# Shaping a nanobody against a GCN5 N-acetyltransferase

Our target is the N-acetyltransferase GCN5 from Paeniclostridium sordellii, possibly a single domain of it. The site combines helices, loops and strands, with hydrophobic side chains set among polar and charged ones.

Here is the target sequence: MESLFSCFDKFNAGNYIIRHINENDYEDIYSIYGDAEVMKYDIGNLLKSLDEAKNSIETIHRGILNKWFIRWAIIDKYTYEFIGTIAFHHFEFDKHKVQIGYNLKKSYWRRGIMSDVLKLTIDYLQSNSLLETIEASIDDENVASVKLVEKLGFKLSNRENNKLIFTKKLI

And here is the starting nanobody: EVQLVESGGGLVQAGGSLRLFCAASGFTLSDYDMAWLRQAPGKRREWVALINWRGDTNYADSVKDRFTISRDNAKNTVSLQMNSLKPEDTAIYFCARVNGSIFPLWGQGTQVTVSS

Predicted complex (target, then binder):
Amino acid sequence: MESLFSCFDKFNAGNYIIRHINENDYEDIYSIYGDAEVMKYDIGNLLKSLDEAKNSIETIHRGILNKWFIRWAIIDKYTYEFIGTIAFHHFEFDKHKVQIGYNLKKSYWRRGIMSDVLKLTIDYLQSNSLLETIEASIDDENVASVKLVEKLGFKLSNRENNKLIFTKKLI
Amino acid sequence: EVQLVESGGGLVQAGGSLRLFCAASGFTLSDYDMAWLRQAPGKRREWVALINWRGDTNYADSVKDRFTISRDNAKNTVSLQMNSLKPEDTAIYFCARVNGSIFPLWGQGTQVTVSS
Repeated sequence: MESLFSCFDKFNAGNYIIRHINENDYEDIYSIYGDAEVMKYDIGNLLKSLDEAKNSIETIHRGILNKWFIRWAIIDKYTYEFIGTIAFHHFEFDKHKVQIGYNLKKSYWRRGIMSDVLKLTIDYLQSNSLLETIEASIDDENVASVKLVEKLGFKLSNRENNKLIFTKKLI
Repeated sequence: EVQLVESGGGLVQAGGSLRLFCAASGFTLSDYDMAWLRQAPGKRREWVALINWRGDTNYADSVKDRFTISRDNAKNTVSLQMNSLKPEDTAIYFCARVNGSIFPLWGQGTQVTVSS
């Protein structure tokens, strides 16, 4: 799993490119995380300014440097538009386990995009990181995200307050 | 309602110490990474210290070995012990909740002023 924090160029996930987030992405970061509909189930983390987006990128870079968490950009392969992010956090290196998070710009919802990206990204991780278990913590009212992870073979494994914990075993 | 409330700031002479506190409510602290950031007059907000959900810590180079971040998950609090304070440590200090991402609930901040 520690290899995930190493430098890599980029990789293809079908019609999408997955790459590191850089300083020039701050406007796209704000367009996603400053949108209250995108952040409906995480409204306490809503960005309020472009400066907060720049600070978020610094936090992402610090997380990668310390091997605490990762957030990668999802790029449309043909238009080069920044359309969303995928994240890995709460690493348990001794158990080969990680939690995933993801967000997509609202205009890209309901097209099967995140399902495709997640499937191919999980395949990439499995091939490159000795990952055994992936978890997702999802607000119990977030029906769309629940359906998405169920479609990807995740199973409900626990409930904590208003959060549903879904688990996918890779081996 | 999710809230973070910072306290413990004040005026202190160079070389002195302060301890900042952050009280969290509306969420379970143990599920999150936590941070302290600061903003000096006329400058951008900068990170100071991070503590992950397992208790591992990381510091900005400018405060390393002088500041200590800690968490008390039972009391839902985070603290920042600041020793050997310098005038350049003068800033508003903010506690922040971090979850692999993206910013961060934070509070109103607490002023720390270090006189020379």

Every statement about binding rests on scores computed from predicted structures, with nothing measured. Numbering runs sequentially along each chain, without an antibody scheme.

At the outset, the binder's CDR2 loop lies against target Trp68 and His90, while CDR3 reaches target Asn45, Ser56 and Arg71. All changes are in the binder, and each mutant is made from, and compared with, the best design so far, which we call the incumbent.

## 1. Position 100

We begin in CDR3 with valine in place of Gly100, and predicted binding is about the same. Glycine only grazes target Arg71 and His89; valine makes a backbone hydrogen bond to the first and rests on the second. Its binder neighbours gain contacts too, yet none of this registers as a benefit. We keep the starting design.

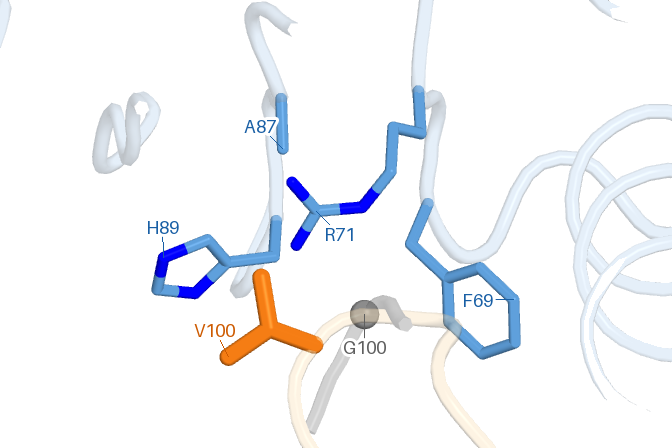
Valine (new, orange) in place of Gly100 (old, gray), with target Phe69, Arg71, Ala87 and His89 in blue. Only one of the repeated predictions is pictured each time, with dashes for its possible hydrogen bonds; some don't hold up in repeat predictions, and the text doesn't count them.

## 2. Position 58

Next comes aspartate in place of Asn58, in CDR2. This mutant is predicted to bind better. Both residues hydrogen-bond to target Asn66 and lean on Trp68, but aspartate adds a salt bridge to target Arg62. Complementary charge in a side chain of similar shape is the likely explanation.

Elsewhere, binder Ser101 gains contact with target Ile60 and a hydrogen bond to Arg71, binder Phe103 meets target Thr59, and binder Arg44 leaves target Lys54. This becomes the incumbent.

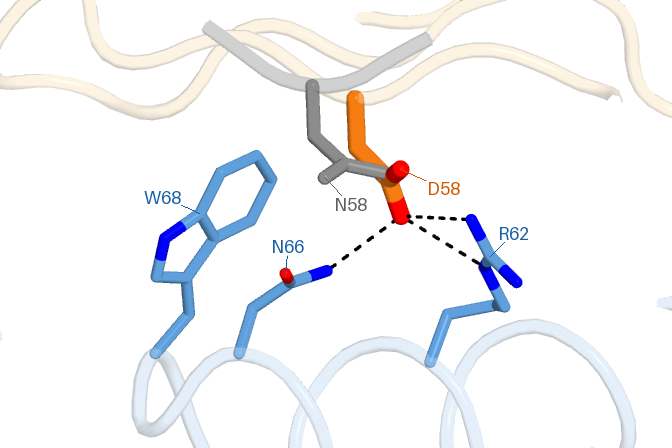
Aspartate in place of Asn58, with target Arg62, Asn66 and Trp68.

## 3. Position 100

On this new background, valine in place of Gly100 is level by the score. Glycine now makes the backbone hydrogen bond to target Arg71 itself, so valine adds only contact with target His89. Glycine stays.

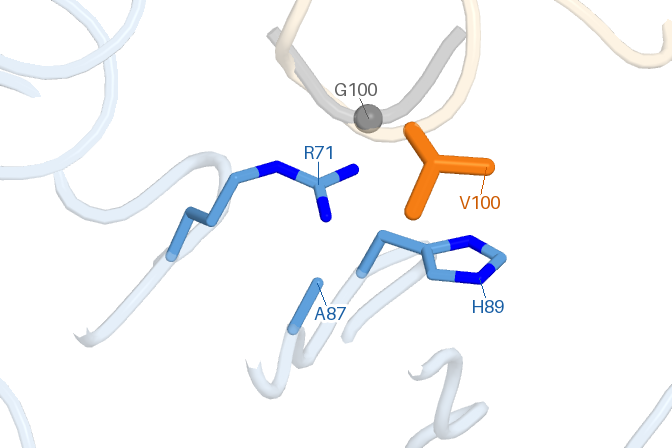
Valine in place of Gly100, beside target Arg71, Ala87 and His89.

## 4. Position 31

In CDR1, asparagine in place of Asp31 leaves predicted binding essentially unchanged. It removes a negative charge near target Glu160 and preserves the backbone hydrogen bond to target His90. That repulsion apparently costs little, and the incumbent stands.

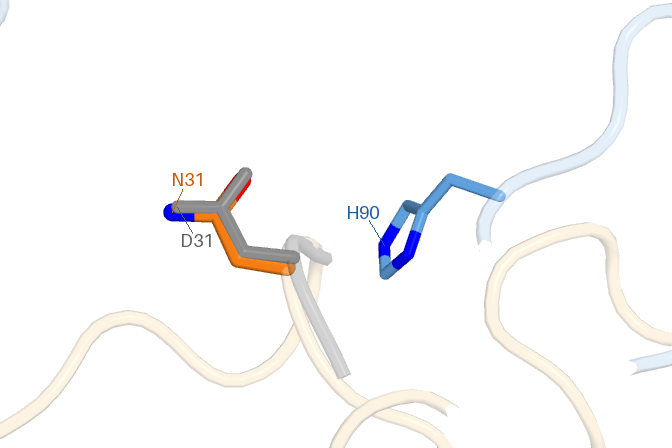
Asparagine in place of Asp31, with target His90.

## 5. Position 103

Now consider isoleucine in place of Phe103, in CDR3. It is far superior by the score. Phenylalanine rests on target Thr59; isoleucine keeps that contact, adds target Asn55 and makes a backbone hydrogen bond to target Ser56, although binder Arg44 loses its hydrogen bond to that same Asn55.

Plausibly, the smaller, branched side chain lets the loop settle against this helix more comfortably than a ring does. We carry Ile103 forward.

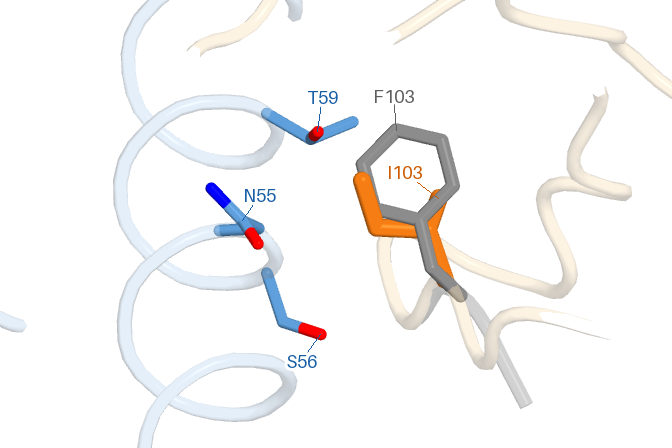
Isoleucine in place of Phe103, with target Asn55, Ser56 and Thr59.

## 6. Positions 52 and 102

Here we have tyrosine in place of Asn52 in CDR2 and phenylalanine in place of Ile102 in CDR3. The pair is predicted to bind far worse. Asparagine sits against target Trp68, whereas tyrosine merely brushes Trp68, His90 and Phe91. Phenylalanine retains target Tyr33 and Arg71, loses Leu47, and picks up Ile29, Ser56 and Ile60.

The whole binder shifts. Its Trp47 gains target Thr59, but its Leu37 and Arg45 lose target Asn55, and its Trp53 loses target Glu92. Added bulk may be displacing it, though we cannot blame either change alone. Both are dropped.

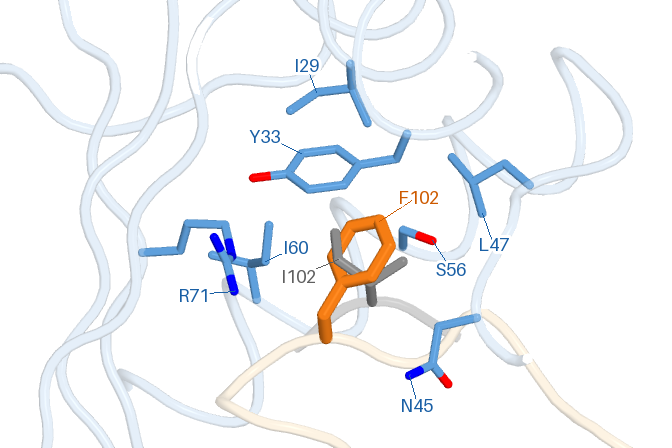
Phenylalanine in place of Ile102, among target Ile29, Tyr33, Leu47, Ser56, Ile60 and Arg71.

## 7. Positions 53 and 101

With phenylalanine in place of Trp53 in CDR2 and alanine in place of Ser101 in CDR3, the mutant is inferior by the score. The smaller ring holds target His90 but gives up Glu92. Alanine still touches target Ile60 and Phe69 but, lacking a hydroxyl, loses the hydrogen bond to Arg71. Either loss could be responsible, and we keep neither change.

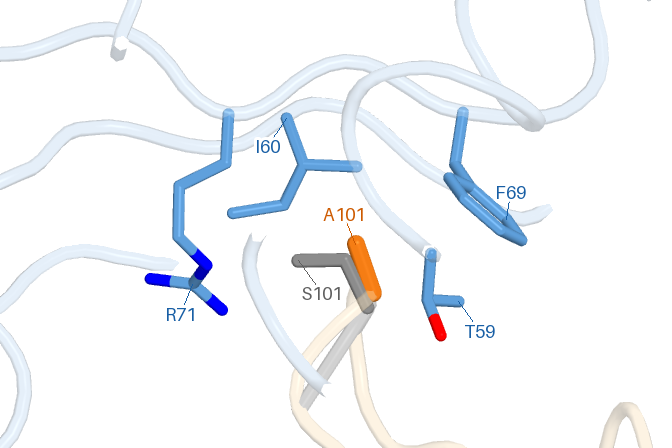
Alanine in place of Ser101, with target Thr59, Ile60, Phe69 and Arg71.

## 8. Position 50

Methionine in place of Leu50, in CDR2, is predicted to bind about as well. It stays on target Trp68 and trades target Arg62 for Phe69. The exchange between these hydrophobic residues seems even, so leucine remains.

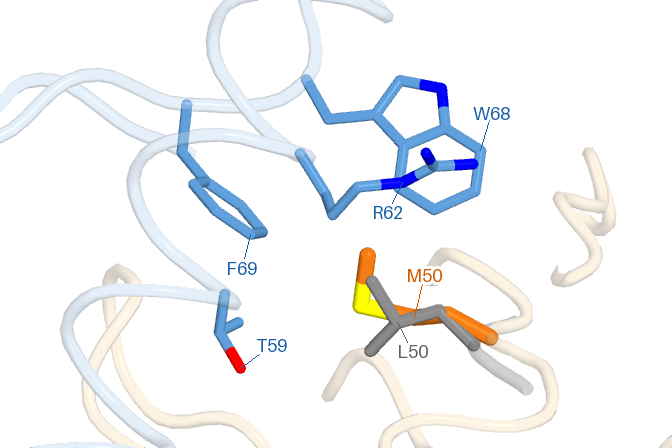
Methionine in place of Leu50, near target Arg62, Trp68 and Phe69.

## 9. Positions 56 and 105

Take serine in place of Asp56 in CDR2, with alanine in place of Leu105 in CDR3. The score hardly moves. Serine lies against target Trp68 as aspartate does, while alanine gives up leucine's contact with target Glu52. Binder Arg45 also loses its backbone hydrogen bond to target Asn55. These losses appear tolerable, but the incumbent stays.

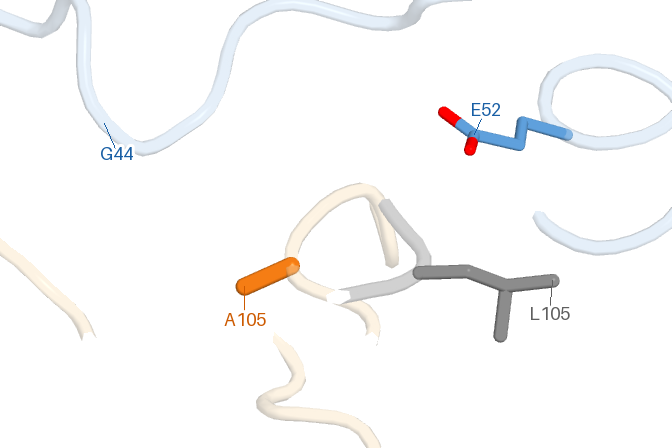
Alanine in place of Leu105, with target Gly44 and Glu52.

## 10. Position 54

What about glutamate in place of Arg54, a charge reversal in CDR2? Predicted binding is much the same. A salt bridge to target Asp94 and a hydrogen bond to the backbone of target Phe91 both vanish, leaving a glancing contact with the latter. Perhaps those bonds barely repay the cost of displacing water. We retain arginine.

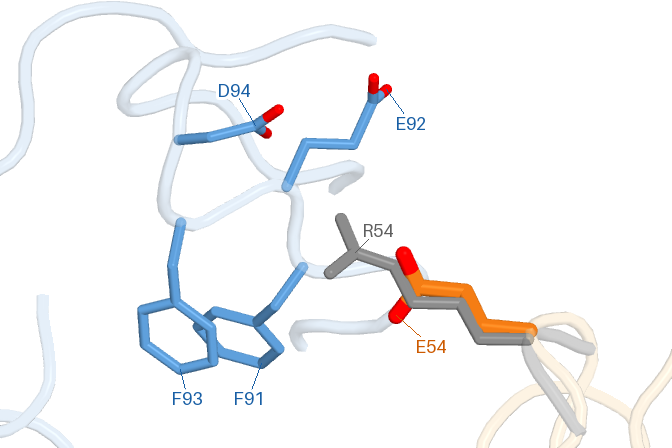
Glutamate in place of Arg54, alongside target Phe91 through Asp94.

## 11. Positions 100 and 104

This mutant combines valine in place of Gly100 with glycine in place of Pro104, both in CDR3, and is predicted to bind better. Valine keeps the backbone hydrogen bond to target Arg71 and adds contact with His89. Where proline presses on target Asn45, glycine only skims target Gly44 through Lys48 and Glu52.

Valine alone makes no difference on earlier backgrounds, so removing the rigid proline may help the loop adjust. But Gly104 is not tested alone, and the credit belongs to the pair. Both enter the incumbent.

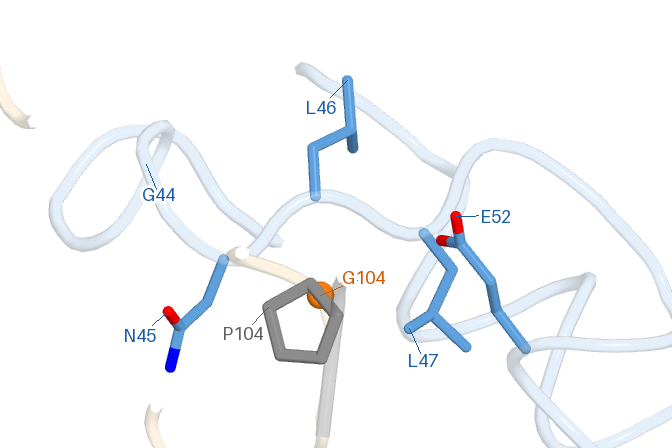
Glycine in place of Pro104, with target Gly44 through Leu47 and Glu52.

## 12. Position 99

Serine in place of Asn99, in CDR3, roughly ties with the incumbent by the score. Both residues touch target Asn45, and serine adds a hydrogen bond to it. That bond may simply replace one to water. We leave Asn99 as it is.

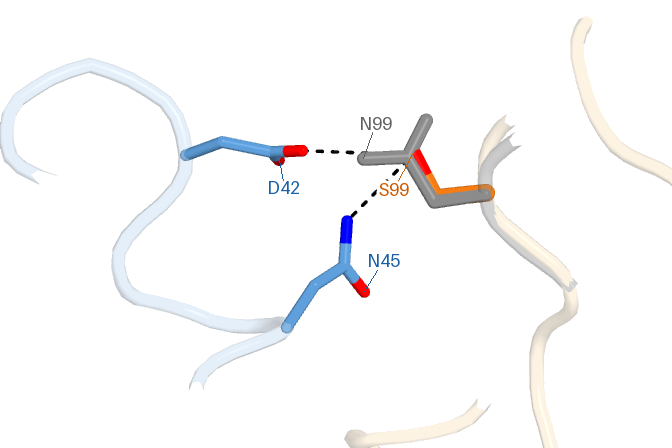
Serine in place of Asn99, with target Asp42 and Asn45.

## 13. Position 53

In CDR2, tyrosine in place of Trp53 is predicted to bind comparably. Either ring lies on target His90, which may be all this position needs. Binder Asp31 loses its backbone hydrogen bond to that histidine, and binder Ile103 loses target Thr59, without evident cost. Tryptophan stays.

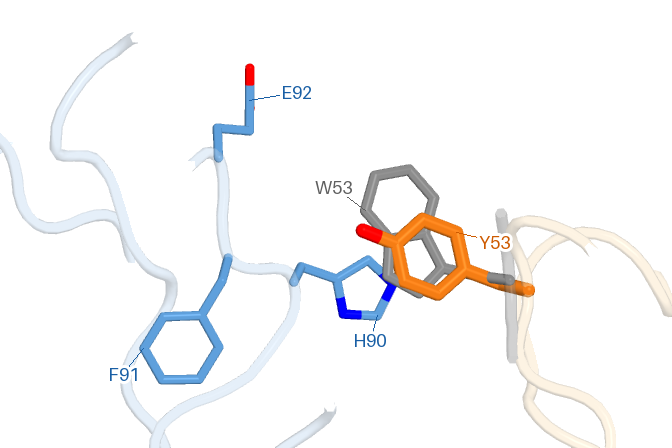
Tyrosine in place of Trp53, beside target His90, Phe91 and Glu92.

## 14. Positions 29 and 99

Phenylalanine in place of Leu29 in CDR1, together with serine in place of Asn99 in CDR3, makes little difference to the score. Neither residue at position 29 engages the target steadily. Serine again hydrogen-bonds to target Asn45, and binder Arg44 gains contact with target Asp51. These additions seem to count for little, and neither change is adopted.

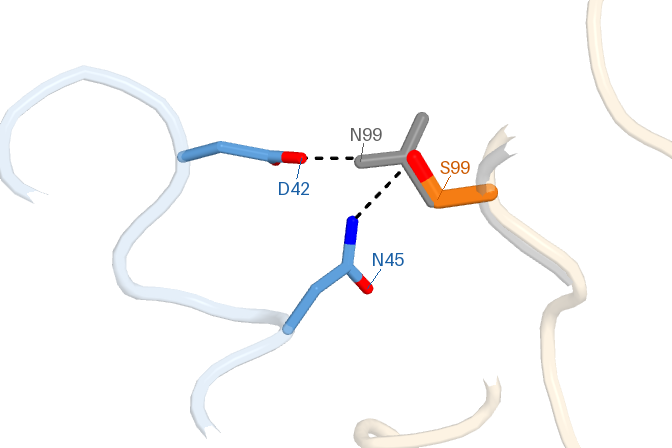
Serine in place of Asn99, near target Asp42 and Asn45.

## 15. Position 53

Now we see phenylalanine in place of Trp53 by itself, and predicted binding holds steady. The smaller ring preserves the contact with target His90. This points toward Ala101 as the trouble in mutant 7, although tryptophan on that background also has target Glu92 to lose. The incumbent is unchanged.

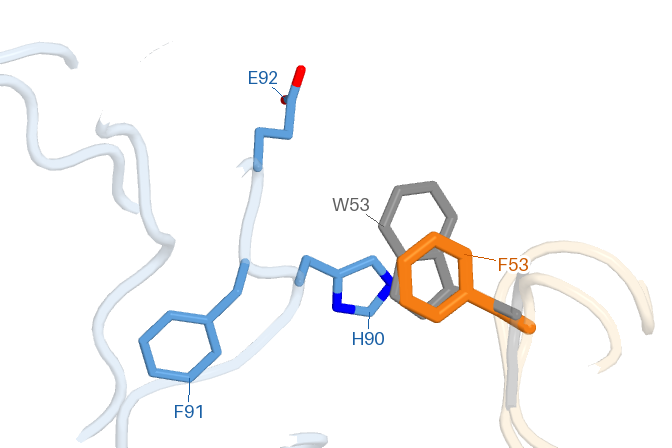
Phenylalanine in place of Trp53, with target His90, Phe91 and Glu92.

## 16. Position 98

Alanine in place of Val98, in CDR3, is about equal by the score. Valine contacts target Thr59 and Phe69, while alanine scarcely reaches the threonine. Binder Ser101 picks up that threonine, perhaps compensating. We keep valine.

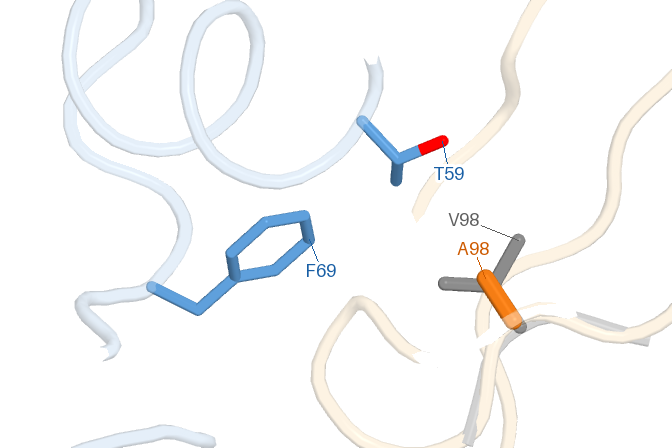
Alanine in place of Val98, with target Thr59 and Phe69.

## 17. Position 32

With phenylalanine in place of Tyr32, in CDR1, the nanobody is predicted to bind neither better nor worse. Neither ring has a lasting contact with the target, so the hydroxyl presumably matters little. Tyrosine remains.

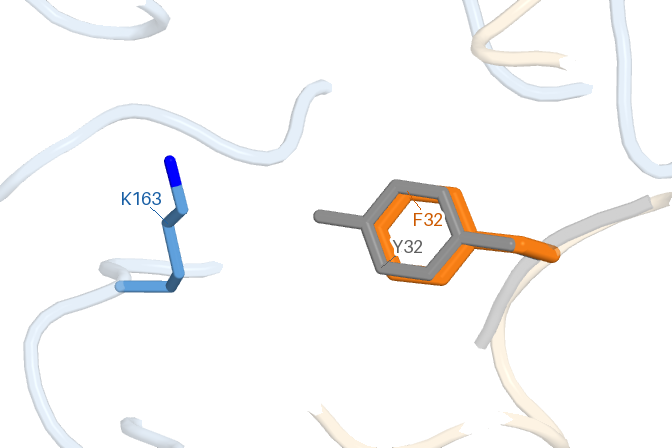
Phenylalanine in place of Tyr32, with target Lys163.

## The final design and what the target wants

The best design overall is mutant 11, carrying Asp58, Val100, Ile103 and Gly104. It is predicted to bind far better than the start, and its interface is modelled with confidence.

Here is its sequence: EVQLVESGGGLVQAGGSLRLFCAASGFTLSDYDMAWLRQAPGKRREWVALINWRGDTDYADSVKDRFTISRDNAKNTVSLQMNSLKPEDTAIYFCARVNVSIIGLWGQGTQVTVSS

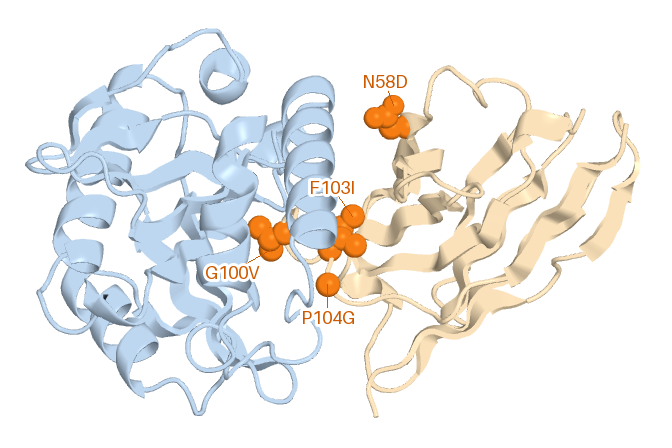
The final complex, with the target pale blue, the binder pale orange and side chains that differ from the start as orange spheres.

So what do the predictions favor? Along the target helix bearing Ser56 and Thr59, they strongly prefer branched, aliphatic isoleucine to phenylalanine at binder position 103. Opposite target Arg62, they favor a negative charge at binder position 58. Within CDR3, they favor Val100 and Gly104 together, and probably a small hydrogen-bonding residue at 101, facing target Arg71.

Binder position 53 accepts any of three aromatic rings against target His90, and position 50 takes leucine or methionine against target Trp68. The changes tried in CDR1 and at binder positions 54, 56, 98, 99 and 105 offer no predicted gain, even where they add a hydrogen bond.

The predictions argue against putting large rings at binder positions 52 and 102 together, and against removing the hydroxyl at 101 while shrinking the ring at 53. They favor keeping compact Asn52 against target Trp68, and aliphatic Ile102 among target Tyr33, Leu47 and Arg71.